Target, a cysteine-rich CPCC domain-containing protein from Paenibacillus: MKGEKMNSEYCNVCGLKLDEIPSSFDICPCCGVMWGYEDQNKRSLMKFREEWIEKGCKWFDEEERPNKWDAKVQLAQIGIYIYV

Starting antibody Fv, numbered sequentially along each chain: VH: QVQLVQSGGEVKKPGASVKVSCKASGYTFADHPISWVRQAPGQGLEWMGWIRPKNGLKNYEQKFQGRVTMTTDTSTGTAYMELRSLTSDDTAVYYCARDKDSEGNQKSILVMGVWGQGTTVTVSS VL: DIQLTQSPDSLAVSLGERATINCKSSQSRSRQKIYQKFLAWYQQKPGQPPKLLIYWISNRASGVPDRFSGSGSGTDFTLTISSLQAEDVAVYYCQQAFRMVPTFGGGTKVDIK

Modelled complex:
């Protein structure tokens, strides 16, 4: 099965910096978005992000969360500014 | 209340095609992928592919590439699976399935919570 | 593709005793370890479609009796029936869905001894 590759160094939902180009249907360890499936268009992407922020910006895979982590700093990397 | 009702059993000759339908009800059809899974007599479960009605995104298992076509008709809430160039090895019960609704922080995409009743396809000379 | 190996192929357990079914996945080279948590179990009785029992390794689906439990981590998973009942005679399948490509284990047939 062929998947769509991301075009940026950052997760388009949460701003997590990616250390490799993901395959289609890989899951962001931070926000939990399934790339190529849950973010296929702008509306779906924005809805996913909005819900993730509303639930408190929790890491989907807590084992991957850095010790010092700030959602505001991360989201700013993709131009999203919040006051949580 | 979520239901998947499949078309009736079929007998086919080698080389023919079969198209199985799966009528969904009780939910918003566009929101969930439909998977197709088959089971030959006395054998285990074999995933064939899924299709997302929302936009036609699909993924076929490699062994069926080129022989299978999965489609949907959103106006009727019906998914279809067509398998071409049948051989006796394609004799099986064919199921459609929908994923379970996700809960909390857990994804249930392709966790097959609802299954159709199955469609028996017999391929014999 | 991720291969799932179930053991044993069949097992016979006395009524009221514990049945234990194992499922082992092949290891992916991907850093996508979260998919290891996408492990589900299905029950299938003769002439019926499969029925979801367990998802996300250990969560029981609605209506599934609490004698069914799932456990495991990494690549090793277990379905346990704590006190086998007559209606539990069935074939059990594990399933994973790495990168949205589901595969099933080969099945474990459970019978009453």
């Amino acid at each position: 099965m062929k998947g769509e590759k991301m075009n940026s160094e950052y997760c388009n939902v949460c701003g997590l910096k990616l250390d490799e180009i993901p395959s289609s249907f890989d899951i962001c360890p931070c926000c939990g978005v399934m790339w190529g499936y849950e973010d296929q268009n702008k509306r779906s992407l924005m809805k996913f992000r909005e819900e993730w922020i509303e639930k408190g910006c929790k890491w989907f895979d807590e084992e991957e969360r850095p010790n010092k982590w700030d959602a505001k700093v991360q989201l700013a990397q993709i131009g999203i500014y919040i006051y949580v | 209340q979520v239901q998947l009702v499949q078309s009736g059993g079929e007998v086919k000759k080698p080389g023919a095609s079969v198209k199985v339908s799966c009528k969904a009800s009780g939910y918003t059809f566009a929101d969930h992928p439909i998977s197709w899974v088959r089971q030959a007599p006395g054998q285990g479960l074999e995933w064939m592919g899924w299709i997302r009605p929302k936009n036609g995104l699909k993924n076929y298992e490699q062994k069926f590439q080129g022989r299978v076509t999965m489609t949907t008709d959103t106006s009727t809430g019906t998914a279809y699976m067509e398998l071409r160039s049948l051989t006796s090895d394609d004799t099986a019960v064919y199921y459609c399935a929908r994923d379970k609704d996700s809960e909390g922080n857990q994804k249930s995409i392709l966790v097959m919570g609802v299954w159709g009743q199955g469609t028996t396809v017999t391929v014999s000379s | 593709d991720i291969q799932l190996t179930q053991s044993p192929d069949s097992l016979a357990v006395s009524l009221g005793e514990r049945a234990t079914i194992n499922c082992k996945s092949s290891q992916s080279r991907s850093r996508q370890k979260i998919y290891q948590k996408f492990l589900a179990w299905y029950q299938q009785k003769p002439g019926q479609p499969p029925k979801l029992l367990i998802y996300w390794i250990s969560n029981r689906a609605s209506g599934v009796p609490d004698r069914f439990s799932g456990s495991g981590s990494g690549t090793d998973f277990t379905l346990t029936i704590s006190s086998l009942q007559a209606e539990d005679v069935a074939v059990y399948y594990c399933q994973q869905a790495f990168r949205m490509v589901p595969t099933f284990g080969g099945g474990t047939k459970v019978d009453i001894k």

All structures and binding effects described here are computed, and none has been measured.

The first candidate, heavy-chain R52F, is expected to be a weaker binder than the starting design, which remains the reference. Arginine lies against target Y37 and hydrogen bonds to both its backbone and target Q40. Phenylalanine keeps the packing but has no hydrogen-bond donor, so the missing bonds probably explain the loss.

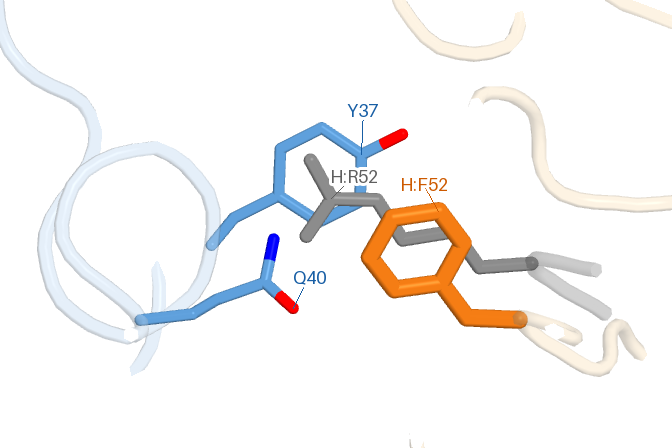
Heavy-chain R52F beside target Y37 and Q40, with the old side chain gray, the new one orange and target residues blue. Here and below, any dashes link polar atoms that lie close in one sampled model; the description keeps to bonds found in a majority of the models.

With light-chain R31K/M100L, computed binding is essentially unchanged, and neither replacement is kept. Lysine preserves the salt bridge to target D19, while leucine covers target F25, M34 and Y37 as methionine does. Both conserve the chemistry of their site, one positive and the other hydrophobic.

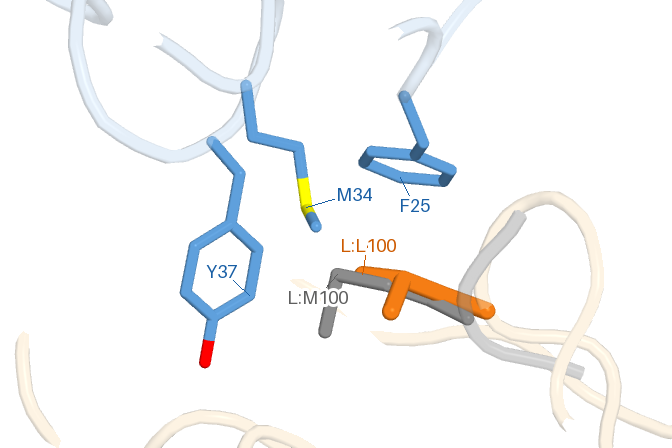
Light-chain M100L with target F25, M34 and Y37.

Light-chain Y35A is predicted to destabilize the complex. Tyrosine hydrogen bonds to the backbone of target F25 and rests on target I27, whereas alanine makes no lasting contact. The salt bridge from light-chain R31 to target D19 also disappears, suggesting that the effect spreads along CDR-L1.

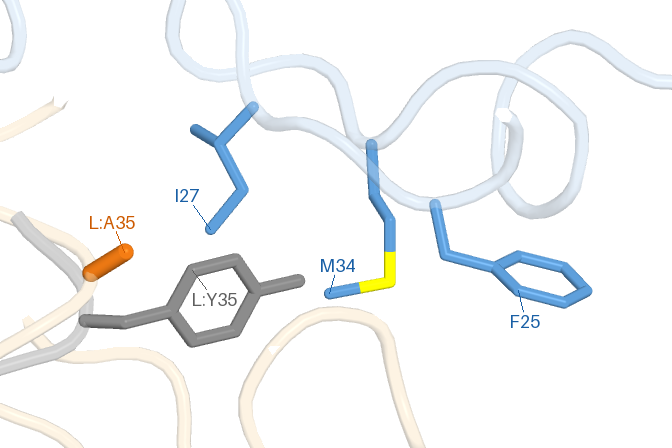
Light-chain Y35A with target F25, I27 and M34.

Heavy-chain I109L leaves predicted binding about level, so the reference stands. Isoleucine in CDR-H3 sits against target M34 and Y37, while leucine only grazes target I27 and M34. Two new contacts may offset the looser fit: light-chain K37 forms a salt bridge with target D61, and light-chain F38 meets target F60.

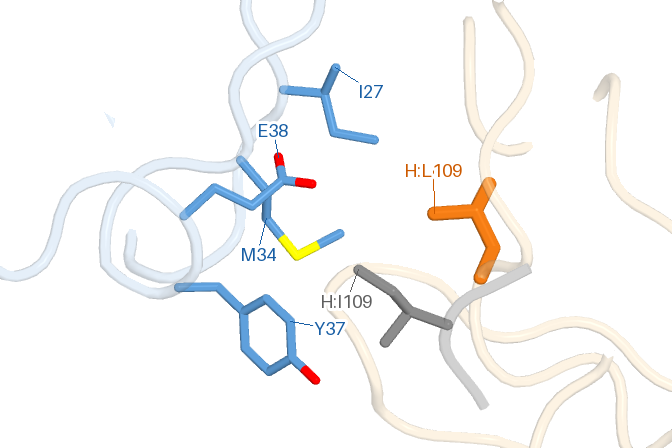
Heavy-chain I109L with target I27, M34, Y37 and E38.

Heavy-chain N59S is computed to be neutral and is not carried forward. Neither asparagine nor serine engages the target steadily from this CDR-H2 position, so there appears to be little to gain or lose between them.

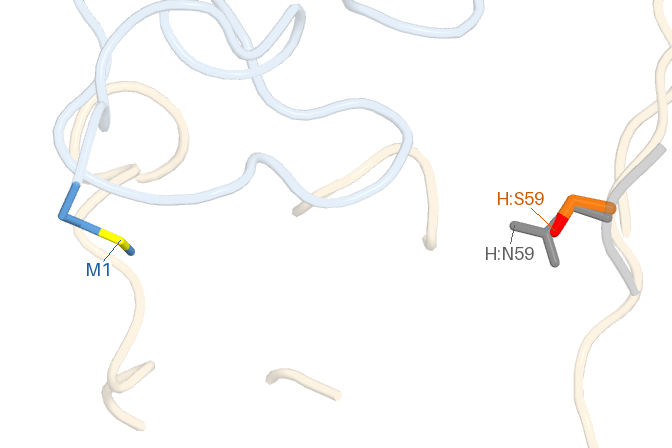
Heavy-chain N59S with target M1.

The candidate combining heavy-chain N59I/light-chain Q32D is less likely to bind, by the model. Isoleucine gains contact with target F25, but aspartate gives up glutamine's packing against target D26 and I27 and its hydrogen bond to the I27 backbone. A carboxylate near target D26 may be repelled, although the two replacements cannot be judged separately. New contacts from light-chain Y35, F38 and R99 do not rescue the pair.

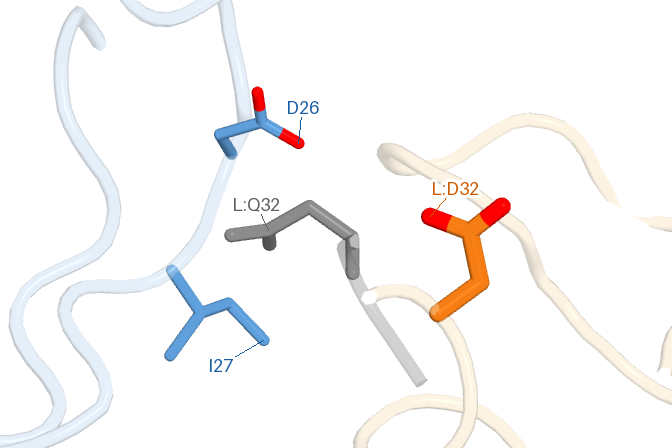
Light-chain Q32D with target D26 and I27.

For light-chain Y35N/R99K, computed binding goes down sharply. Asparagine only brushes target D26 and I27 and lacks tyrosine's bond to the target F25 backbone. Lysine hydrogen bonds to target S23 and touches D26, but without arginine's salt bridge. Light-chain R31 also switches from target D19 to E20, and light-chain Q32 stops packing against target I27. The penalty plausibly reflects several neighboring contacts weakening together.

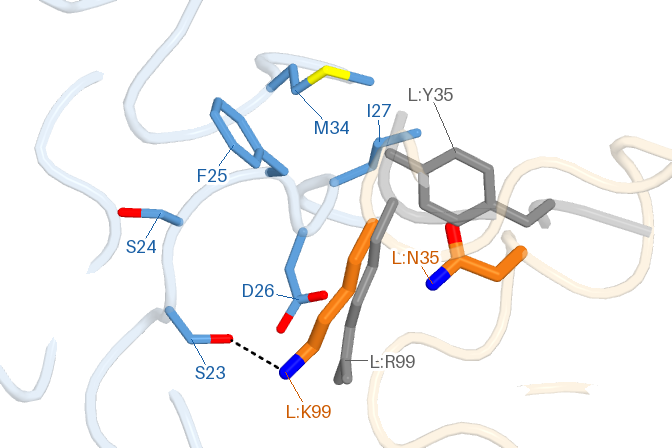
Light-chain Y35N/R99K with target S23, F25, D26 and I27.

Heavy-chain A30T/light-chain Q32H is computed to be unfavorable. Heavy-chain position 30 has no persistent target contact in either form. Histidine loses glutamine's hold on target D26 and I27, while light-chain Y35 picks up target D26 and light-chain R31 trades target D19 for E20. The contact changes center on CDR-L1, but an indirect effect of the threonine cannot be excluded.

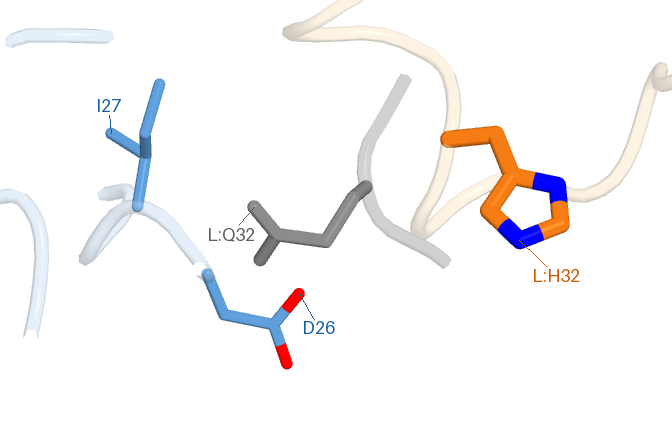
Light-chain Q32H with target D26 and I27.

Light-chain Q32Y/M100L is expected to be a stronger binder and becomes the reference. Where glutamine meets target D26 and I27, tyrosine spreads across target E20, P22, D26, P29 and W35 and hydrogen bonds to the E20 backbone. An aromatic ring is well suited to such proline and tryptophan surfaces. Leucine retains methionine's partners.

Nearby, light-chain R31 adds a backbone hydrogen bond to target E20, and light-chain K37 and F38 engage target D61 and F60, respectively. Light-chain Y35 lets go of target F25 and I27, so those contacts seem dispensable in this arrangement. The new contacts make tyrosine a plausible source of the gain, but neither replacement is tested alone, and both go forward.

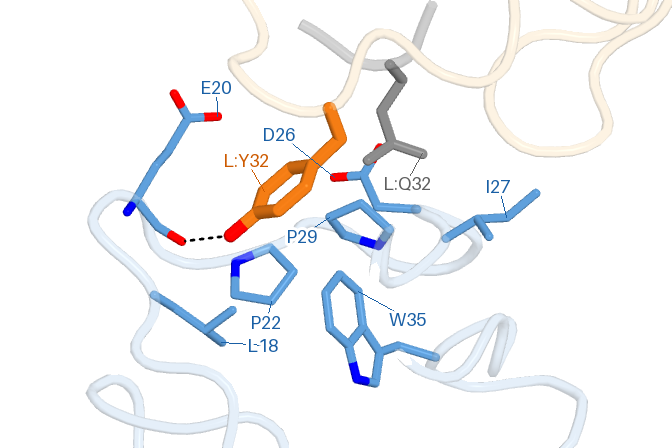
Light-chain Q32Y with target E20, P22, D26, P29 and W35.

Light-chain K37T is predicted to destabilize the complex severely. In the new reference, lysine forms salt bridges with target D61 and E63. The short, uncharged threonine holds neither, and light-chain R31 also loses its packing against target D19. Charge pairing with this acidic patch therefore appears to matter a great deal.

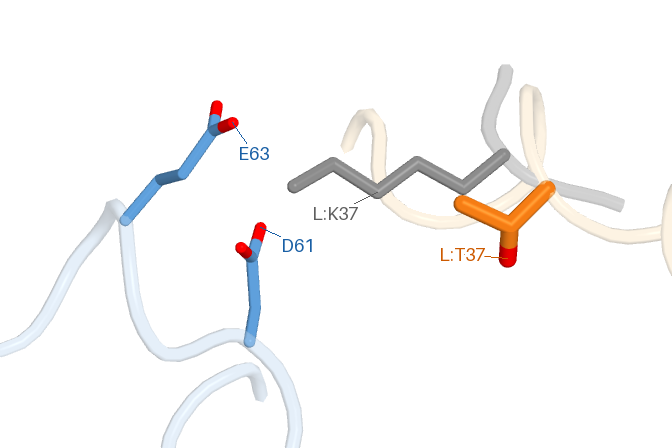
Light-chain K37T with target D61 and E63.

With light-chain L100F, computed binding goes up, and this candidate takes over as the reference. Phenylalanine contacts the same target F25, M34 and Y37 as leucine, while heavy-chain K107 and L110 now also reach target M34. The larger ring probably fills this hydrophobic, partly aromatic patch more completely.

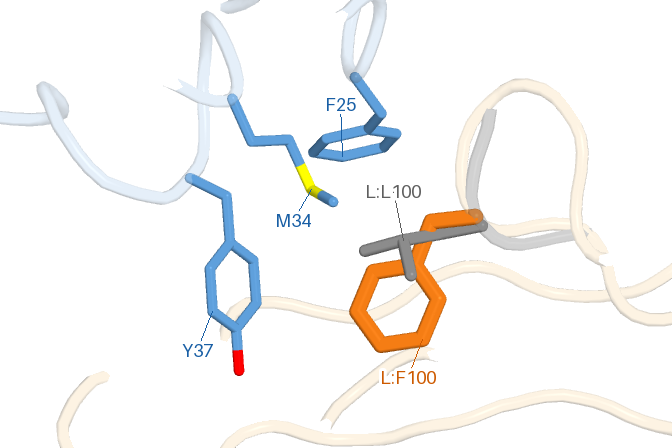
Light-chain L100F with target F25, M34 and Y37.

Heavy-chain L110K/light-chain R99K is much less likely to bind, by the model. The heavy-chain lysine leaves leucine's partner, target M34, to lie against target F25 and bond to its backbone. The light-chain lysine keeps the salt bridge to target D26 but sheds arginine's hydrogen bond to target S23 and all its packing. Although CDR-L1 gains contacts, heavy-chain R52 loses its hydrogen bonds and heavy-chain K107 leaves target M34. This suggests a broad rearrangement that cannot be assigned to either replacement.

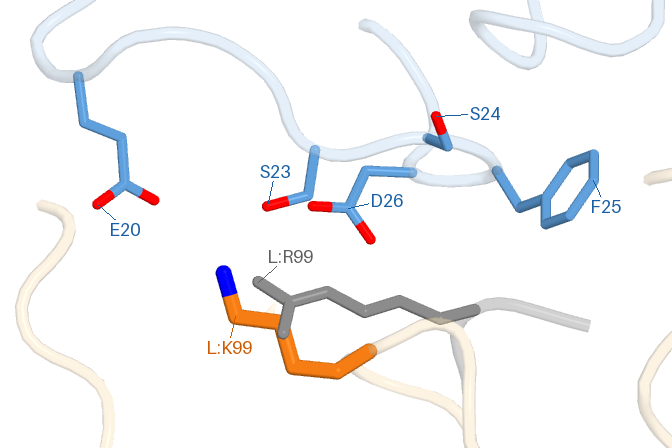
Light-chain R99K with target S23, F25 and D26.

Heavy-chain N105P/light-chain F38Q is computed to be strongly unfavorable. In the reference, the asparagine skims target F60 and the phenylalanine lies against target I27 and F60. The candidate cannot be placed reliably on the target, so there are no new contacts to interpret. Proline might distort CDR-H3 and glutamine might suit the hydrophobic surface poorly, but both ideas are conjecture.

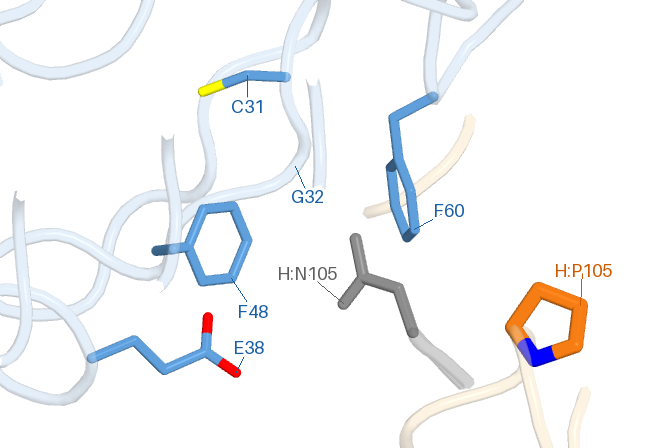
Heavy-chain N105P laid onto the reference pose, with target G32, E38 and F60.

Computed binding goes down with heavy-chain L110Y. Leucine rests against target M34, whereas tyrosine finds no steady partner, and heavy-chain K107 and I109 lose M34 as well. The bulkier ring may unsettle how CDR-H3 fits around that methionine. A contact gained between light-chain W56 and target F60 is not enough to compensate.

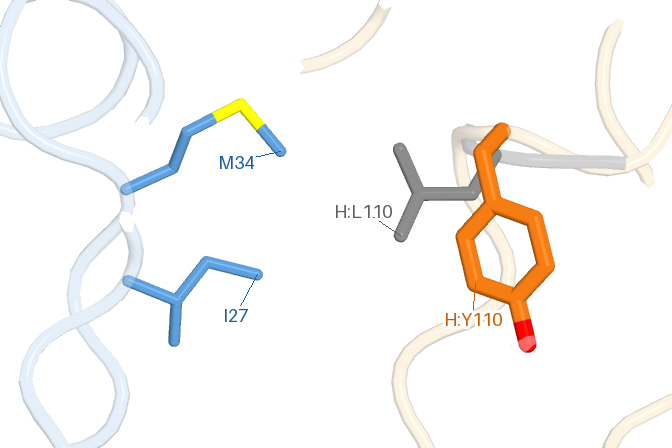
Heavy-chain L110Y with target I27 and M34.

Heavy-chain N105W/light-chain F100I is expected to be a far weaker binder. Tryptophan, like asparagine, only skims target F60, and isoleucine keeps phenylalanine's partners, so the local contacts do not explain the drop. Farther away, light-chain R31 and Y32 lose their hydrogen bonds to target E20, and the salt bridge to target D19 breaks. These losses may outweigh the contacts regained by light-chain Y35 and W56, but which replacement causes them is unresolved.

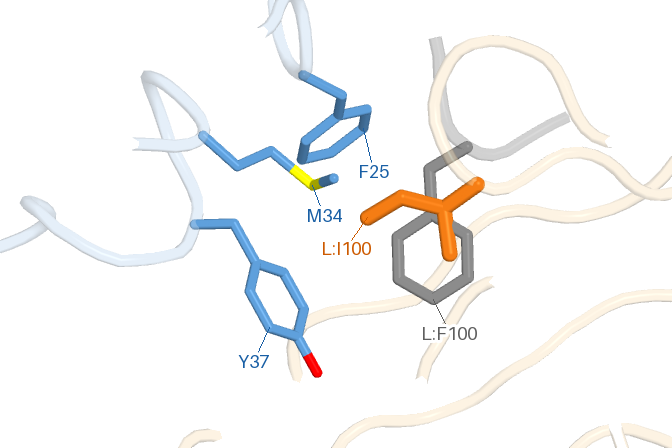
Light-chain F100I with target F25, M34 and Y37.

The best design overall carries light-chain Q32Y/M100F relative to the start. It is predicted to bind more strongly than the starting antibody, and its interface is modelled with confidence.

Final design: VH: QVQLVQSGGEVKKPGASVKVSCKASGYTFADHPISWVRQAPGQGLEWMGWIRPKNGLKNYEQKFQGRVTMTTDTSTGTAYMELRSLTSDDTAVYYCARDKDSEGNQKSILVMGVWGQGTTVTVSS VL: DIQLTQSPDSLAVSLGERATINCKSSQSRSRYKIYQKFLAWYQQKPGQPPKLLIYWISNRASGVPDRFSGSGSGTDFTLTISSLQAEDVAVYYCQQAFRFVPTFGGGTKVDIK

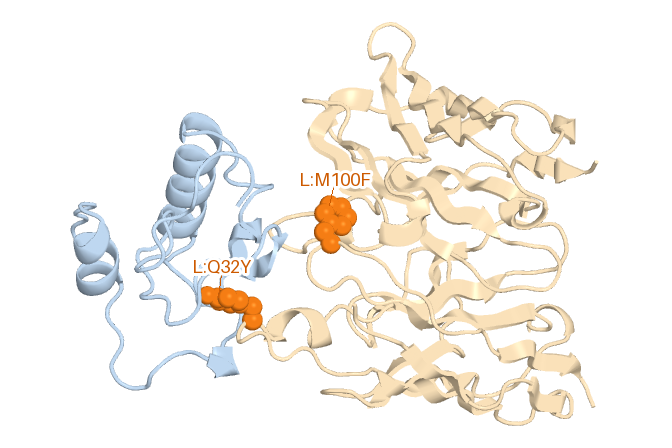
The final complex, with the target pale blue, the binder pale orange and the light-chain Q32Y/M100F side chains as orange spheres.

The predictions favor a binder that covers target F25, M34 and Y37 with well-fitted hydrophobic side chains. Phenylalanine is the best of those tried at light-chain position 100, supported by heavy-chain W50, L57, I109 and L110. Alongside it, the favored design places a tyrosine at light-chain position 32 against target P22, P29 and W35, while light-chain I34 and F38 cover target I27 and F60.

Around this core, the model favors positive charges and hydrogen-bond donors. Single replacements give the clearest support for light-chain K37 near target D61 and E63, and for heavy-chain R52 at target Y37 and Q40. Light-chain R31, light-chain R99 and heavy-chain K107 pair with target D19, D26 and E38, respectively.

The predictions argue against removing those polar groups, putting tyrosine at heavy-chain position 110, or trimming light-chain Y35 to alanine in the starting design. Light-chain Q32D, Q32H, F38Q, R99K and F100I, and heavy-chain N105P, N105W and L110K, also warrant caution, though each appears only in unfavorable pairs.